Tuning a nanobody against an Eisenbergiella carrier domain-containing protein

The surface that the nanobody covers on its target, a carrier domain-containing protein from Eisenbergiella, is largely helical, with hydrophobic side chains bordered by polar and charged ones. Every structure and binding effect described here is computed rather than measured.

The target sequence is MMEKNIEKKVFNIFNKFVSGDRLDLLWNKERDSCLTSEIWGFSALDMLVLYFEIEKEFNIKAESYMVLEYGFSTVNKILRILQGGEVKG

The starting nanobody is QVQLVESGGGVVQTGDSLMLSCTVSGHTGRVAAAGWFRQTPRKQREFVAAIDESGRSTIYGNSVKGRFTVSRDNAKNMVYLRMNSLKPEDTAVYFCAVLVEEEDDYGEIRYKDYWGQGTQVTVSS

Computed backbone of the complex, before any changes:
């Protein structure tokens, strides 16, 4: 139940970046694909705003940009961090 | 049309301070985040600093953390980068970039990024 609530919140954040039909497709098939790849198409700025939205929603703080590069590179990595606790640098 | 204009670049010496400014105009939605990137001729564009809409949350590239400060003045639509303890390795073209909420062709609010033309910073020995 807690895990499902986290996933729903993250899904809703992604809806600002990807249209609903495409988001459903990518969420079902590409949750291990790099967000900055051509599959997801996130720009560097998209990644920063995504981080800020997640920071705000979950009250977490990344200690370094390196945590964003490695820990936020895919949907499943983001979910693992949020389900596993605080982001560490 | 959204436009970003950087200013404040120049030639300085090692150890000097410099402040870059970026004026953001022409947007209809909120500026969700703003950032600074830099480019040298032989390297990929490098992340420098970013700041959220409120101005309360910031993040820095590892090479500039502790020396550079990003800030914004939402009333003036300005984004700043204060650069202290400059090194020759900081020599680059510095770009301001923002992510703006915009309505797409289907009426949905989406993020879109905009980039300035860049300002040169040269740090001599």
């Amino acid at each position: 139940m807690m895990e499902k609530n986290i996933e729903k919140k993250v899904f809703n954040i992604f809806n600002k970046f990807v249209s609903g039909d495409r988001l459903d497709l990518l969420w079902n098939k590409e949750r291990d694909s790099c967000l900055t790849s051509e599959i997801w198409g996130f720009s560097a700025l998209d990644m920063l705003v995504l981080y800020f939205e997640i920071e705000k929603e979950f009250n977490i703080k990344a200690e370094s940009y390196m945590v964003l590069e490695y820990g936020f590179s895919t949907v499943n990595k983001i979910l693992r961090i949020l389900q596993g606790g605080e982001v560490k640098g | 049309q959204v436009q970003l204009v950087e200013s404040g670049g120049g030639v300085v010496q090692t150890g000097d301070s410099l402040m870059l400014s970026c004026t953001v105009s022409g947007h209809t939605g909120r500026v969700a985040a703003a950032g600074w990137f830099r480019q040298t001729p032989r390297k990929q564009r490098e992340f420098v600093a970013a700041i959220d809409e409120s101005g309360r949350s910031t993040i820095y590239g590892n090479s500039v953390k502790g020396r550079f400060t990003v800030s914004r003045d939402n009333a003036k639509n300005m984004v700043y980068l204060r650069m202290n303890s400059l090194k020759p390795e900081d020599t680059a073209v510095y770009f301001c970039a923002v992510l703006v909420e915009e309505e797409d062709d289907y009426g949905e609010i989406r993020y879109k990024d905009y980039w300035g033309q860049g300002t040169q910073v040269t740090v001599s020995s």

Numbering runs sequentially along each chain and follows no antibody scheme. At the start, the binder's CDR1 and CDR2 gather around target F52, its framework lies against target A44, L48 and Y65, and its CDR3 reaches target L45, V49 and K16. Every replacement is in the binder, and each candidate is compared with the working design, the best so far.

The first candidate is I59G+L99I+E108S+Y111F. By the model's reckoning, it is a weaker binder than the starting design, and it has no reliable pose. Glycine removes the CDR2 side chain that lay against target F52, Y65 and L68. In CDR3, isoleucine reshapes a contact with target L45 and V49, and phenylalanine lacks the hydroxyl that bonded to target E53. No single replacement can be blamed.

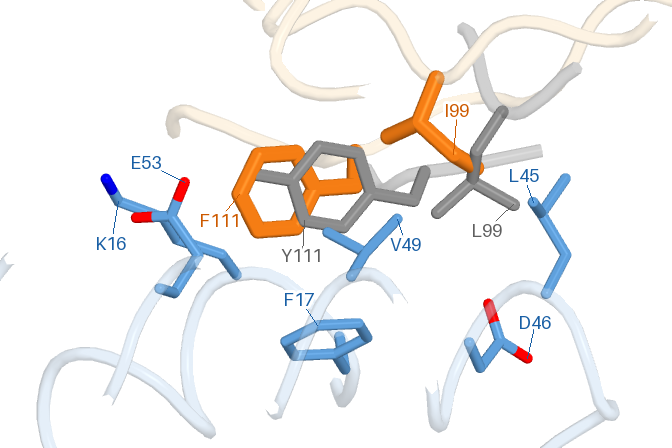
Y111F and L99I near target K16, F17, L45, V49 and E53, with old side chains gray, new ones orange and target residues blue. Throughout, dashed lines are the polar contacts of just the one model drawn; the description keeps to bonds found in a majority of the models.

For Y111D alone, the predicted verdict is stabilizing for binding. The tyrosine rested on target K16, F17 and V49 and hydrogen-bonded to K16 and E53. Aspartate gives this up and sits near the like-charged target D46, while the salt bridges from binder R30 and E101 disappear. However, binder D113 gains a hydrogen bond to target S43, and binder I59 meets target S64. The binder may settle better overall, though the contacts do not clearly explain the gain. Y111D enters the working design.

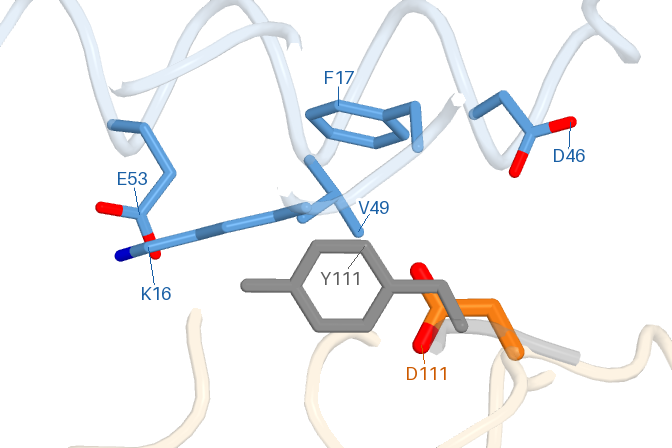
Y111D with target K16, F17, D46, V49 and E53.

The predicted effect of D52Y on binding is strongly negative. Binder D52 in CDR2 lies against target F52, and the tyrosine variant cannot be placed with confidence. Pairing aromatic rings can be favorable, but there is probably too little room here.

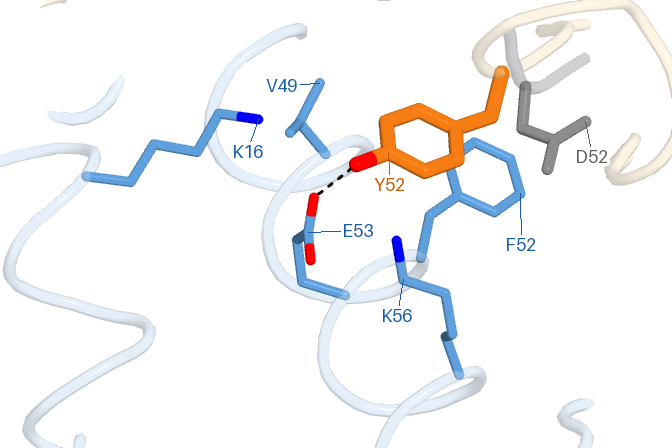
D52Y with target V49, F52, E53 and K56.

As far as modelled binding goes, V98F is detrimental. This CDR3 position only grazes target L45, with either side chain. The contacts do not account for the loss, though the larger ring might disturb the binder's own packing.

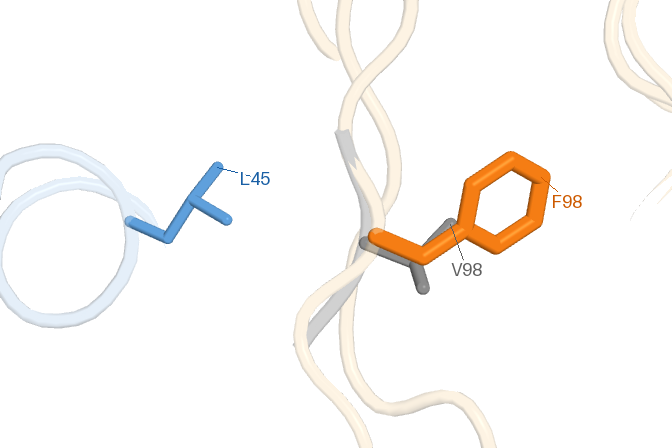
V98F beside target L45.

After A32S+I51F+D52S+A97Q, predicted binding is sharply reduced, and no dependable pose emerges. Binder A32 and I51 were marginal to the interface, whereas D52 rested on target F52 and A97 on target L45. Glutamine could crowd that leucine, but its effect cannot be separated from the others.

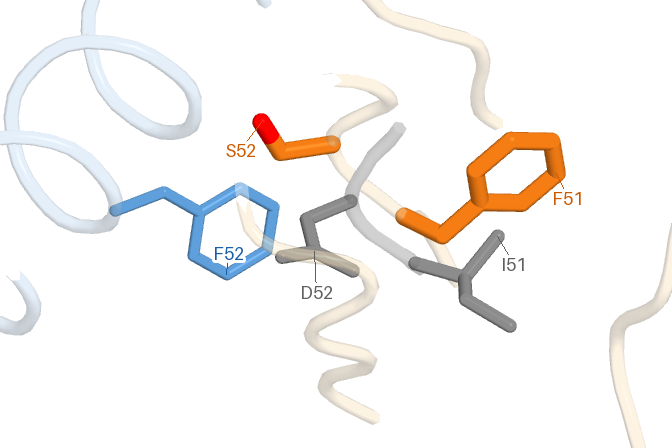
D52S and I51F near target F52.

With I59L, expected affinity is about maintained. Leucine keeps the isoleucine's contacts with target S64, Y65 and L68 but leaves Y51 and F52. This patch seems to accept either shape of a hydrophobic side chain of this size. The working design retains isoleucine.

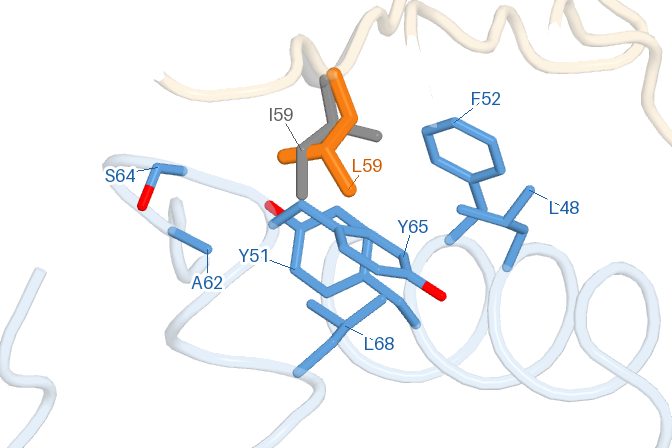
I59L with target Y51, F52, S64, Y65 and L68.

The model rates S57D a far weaker binder than the working design. The CDR2 serine sits against target F52 and hydrogen-bonds to target E55. Aspartate would put a negative charge beside that glutamate, a plausible reason why no convincing pose is found.

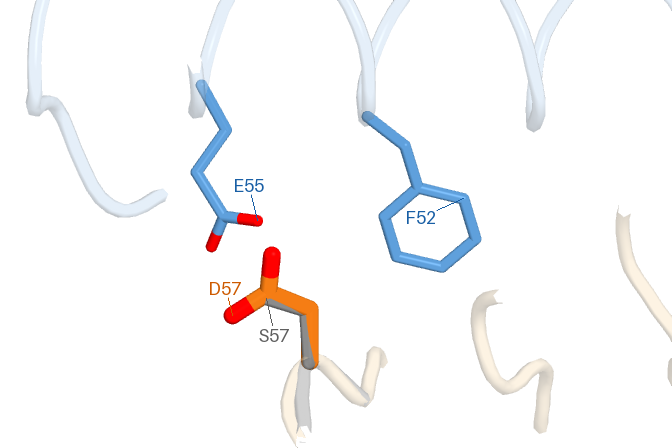
S57D, laid onto the earlier design's pose, with target F52 and E55.

The computed verdict on D52W is strongly destabilizing for binding. The contact between aspartate and target F52 again gives way to an uncertain pose. Tryptophan and tyrosine together suggest that this position cannot house a large ring.

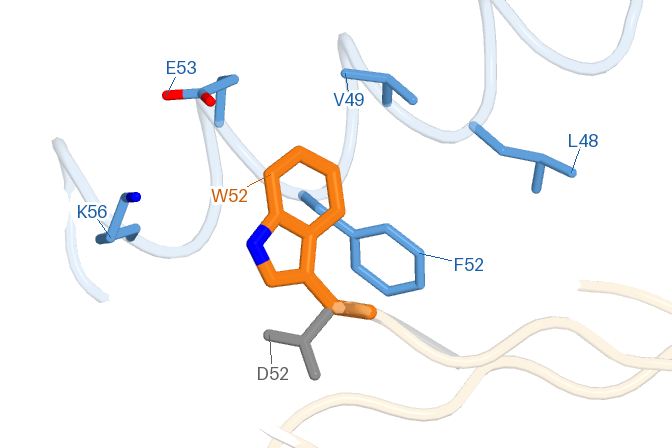
D52W, laid onto the earlier design's pose, with target L48, V49, F52 and E53.

L99N has a positive predicted effect on binding. The CDR3 leucine lay against target L45, D46 and V49. Asparagine leaves L45, keeps V49 and hydrogen-bonds to D46. A neutral amide plausibly suits this boundary between hydrophobic and acidic surface better than a hydrocarbon does. L99N joins Y111D in the working design.

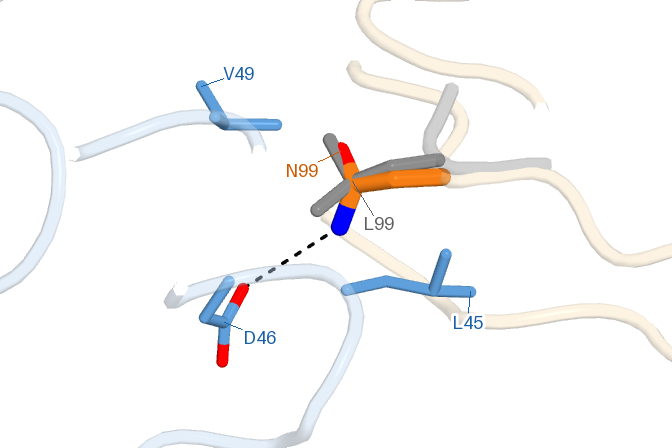
L99N with target L45, D46 and V49.

For predicted binding, A33F+S57L+I59V+E101L is highly detrimental. The complex cannot be modelled reliably, so only the old contacts offer guidance. Binder A33, S57 and I59 all touched target F52. The candidate adds bulk at 33, removes the hydroxyl that bonded to target E55 and shortens residue 59, and any of these could matter.

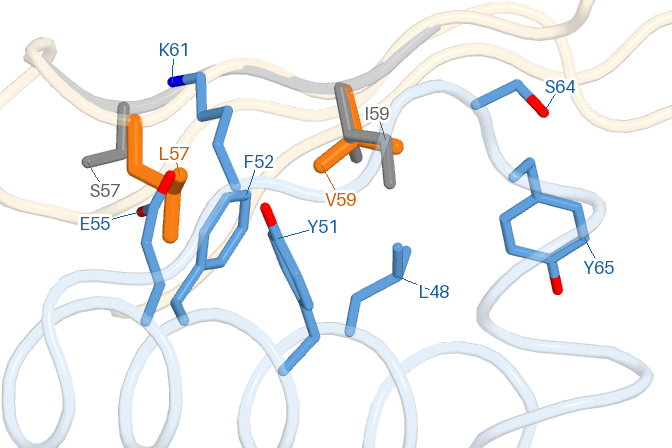
I59V and S57L, laid onto the earlier design's pose, with target Y51, F52, E55, S64 and Y65.

Binding after S57T is, by prediction, greatly reduced. Threonine preserves the serine's contact with target F52 and its hydrogen bond to target E55, and it also presses against E55. The contacts alone do not explain so large a loss. The extra methyl group may strain a tight site, in which case a hydroxyl is not enough and size matters too.

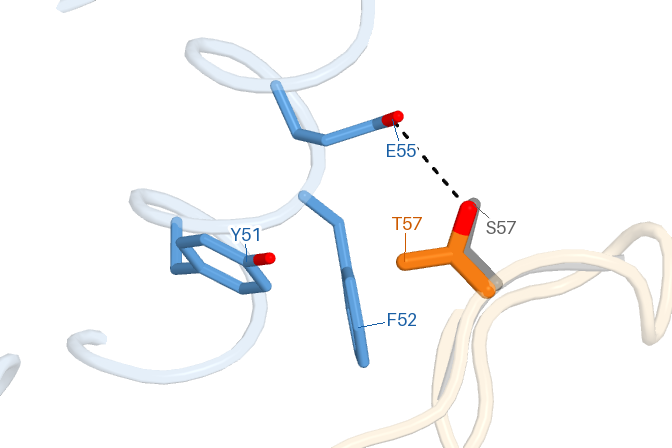
S57T with target Y51, F52 and E55.

With A33V+D52N+V100I+E108R, expected affinity improves. In CDR1, alanine reached only target F52, while valine also reaches L48 and V49, apparently filling space over the hydrophobic helix. Asparagine at 52 keeps its contact with target F52 at a similar size but without charge. Positions 100 and 108 make no lasting target contact before or after. Elsewhere, binder N62 gains a hydrogen bond to target S64, and binder I59 leaves target F52. The credit belongs to the set, and all four replacements are carried forward.

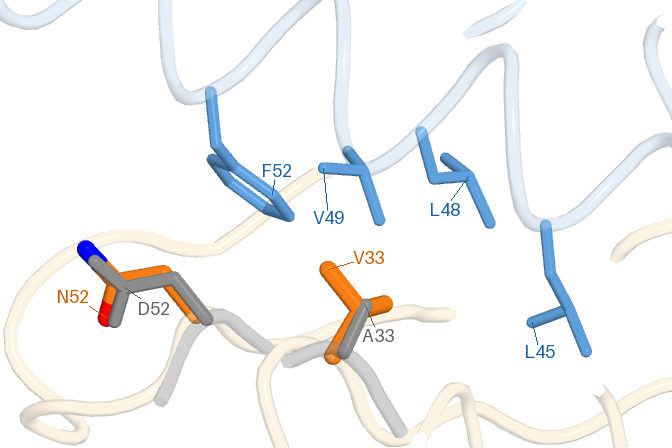
A33V and D52N with target L45, L48, V49 and F52.

By the model's reckoning, R56D+E102V+Y106S+K112Y binds about as well as the working design. None of these CDR2 and CDR3 positions holds a steady contact with the target in either form, which probably explains why such large chemical changes matter so little. They are not retained.

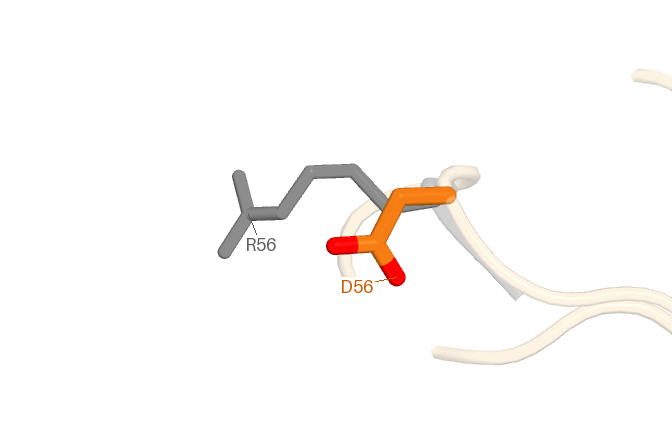
R56D, with no target residue close enough to be drawn.

For R56D by itself, the predicted verdict is neutral. Neither side chain engages the target, and although the backbone of binder T58 loses its hydrogen bond to target K61, there is no evident net cost. The working design stays as it is.

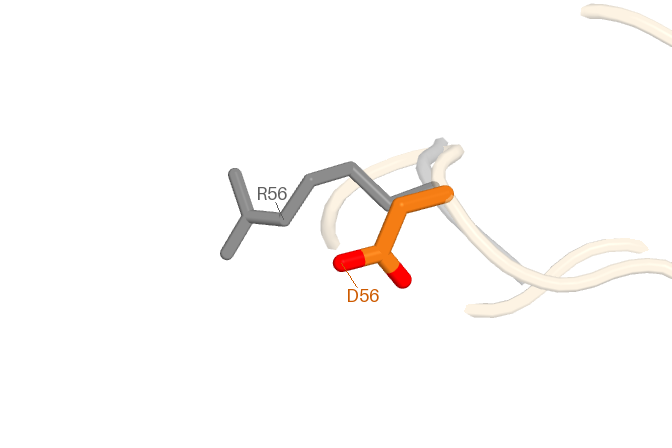
R56D as a single replacement, with no target residue near enough to show.

The modelled effect of I51L+S57D+I59V+N99L on binding is strongly negative. Aspartate at 57 still touches target F52, but faces E55 with a like charge in place of a hydrogen bond. Valine at 59 keeps target S64 and loses Y51, Y65 and L68. Leucine at 99 returns to target L45 and D46, and position 51 remains peripheral. S57D was very costly alone and N99L undoes an earlier gain, so both are suspects, while the valine's share is unknown.

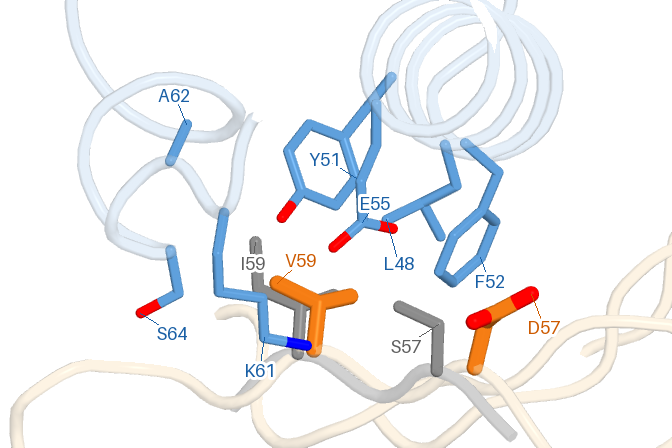
I59V and S57D with target Y51, F52, E55 and S64.

As far as computed binding goes, V33W+I51F+T58D+V98I is severely detrimental. Tryptophan adds target L45 to the valine's contacts, and binder F37 and N52 gain contacts with target L45 and E55, respectively. Yet binder S57 leaves target F52, binder A97 leaves target L45, and the hydrogen bonds from binder 58 and 62 to target K61 and S64 vanish. Positions 51 and 98 contribute little contact either way. The large ring may push the binder out of register, although this candidate does not isolate it.

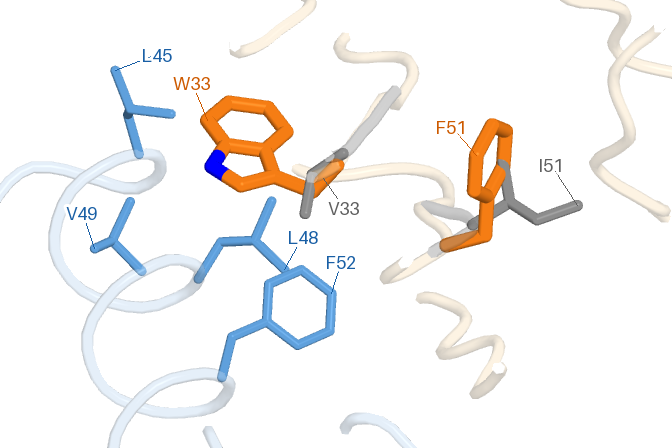
V33W and I51F with target L45, L48, V49 and F52, the old binder laid onto the new pose.

Predicted binding falls steeply after V33I+S57R+I59V+V98P, and the pose is unresolved. Arginine could in principle pair with target E55, but it is much larger than the serine tucked against target F52. The candidate also alters the hydrophobic contacts at binder 33 and 59 and puts a backbone-restricting proline in CDR3, so the cause remains open.

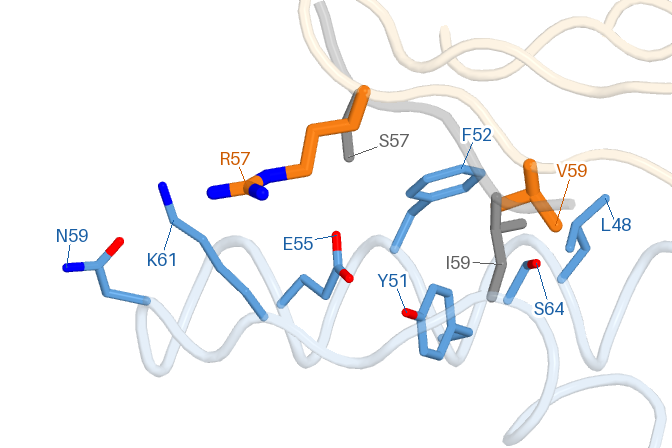
I59V and S57R with target Y51, F52, E55 and S64.

With D113A, expected affinity worsens. The CDR3 aspartate hydrogen-bonds to target S43 and rests on L45, despite the nearby negative charge of D46. Alanine removes that repulsion, but loses the bond and only brushes L45. Binder F37 gains target L48 as binder V33 loses it, and binder N62 no longer bonds to target S64. The aspartate's contacts appear to be worth more than its charge costs.

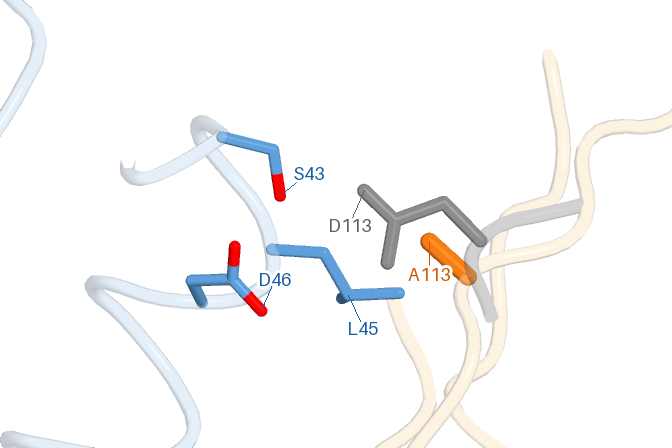
D113A with target S43, L45 and D46.

The best design overall is A33V+D52N+L99N+V100I+E108R+Y111D. It is predicted to bind far better than the starting nanobody, with a confidently modelled interface.

Its sequence is QVQLVESGGGVVQTGDSLMLSCTVSGHTGRVAVAGWFRQTPRKQREFVAAINESGRSTIYGNSVKGRFTVSRDNAKNMVYLRMNSLKPEDTAVYFCAVNIEEEDDYGRIRDKDYWGQGTQVTVSS

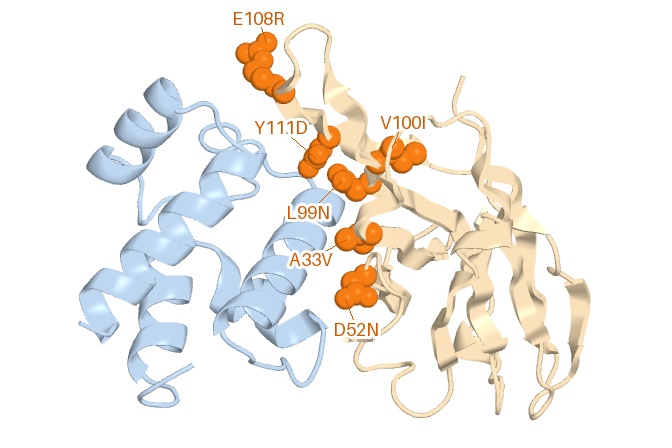
The whole final complex, with the target pale blue, the binder pale orange and side chains that differ from the start as orange spheres.

The predictions favor a binder that covers the target's hydrophobic L45, L48, V49 and F52 with modest side chains. Binder V33 and N52 do this around F52, although they were tested only as part of a set, and A50 and A97 lie against target L48 and L45. Binder 57 is especially demanding: only serine, bonded to target E55, fares well. At binder 59, isoleucine or leucine suits target Y65 and L68. The framework adds aromatic packing through F37, F47 and W115, and hydrogen bonds to target E63, S64 and Y65.

In CDR3, the predictions favor polar residues near target S43 and D46. Asparagine beats leucine at binder 99, though the final model shows only its contact with target V49 and no bond to D46. Aspartate beats tyrosine at 111 and alanine at 113, where it bonds to target S43. The starting contacts with target K16 and E53 appear dispensable, and binder 56 tolerates a charge reversal.

The predictions argue against large rings at binder 52, phenylalanine at 98, and added bulk or negative charge at 57. Residues larger than valine at 33 and smaller than isoleucine at 59 also merit caution, though they appear only in combinations. Around target F52, close fit seems to count for more than extra hydrophobic surface.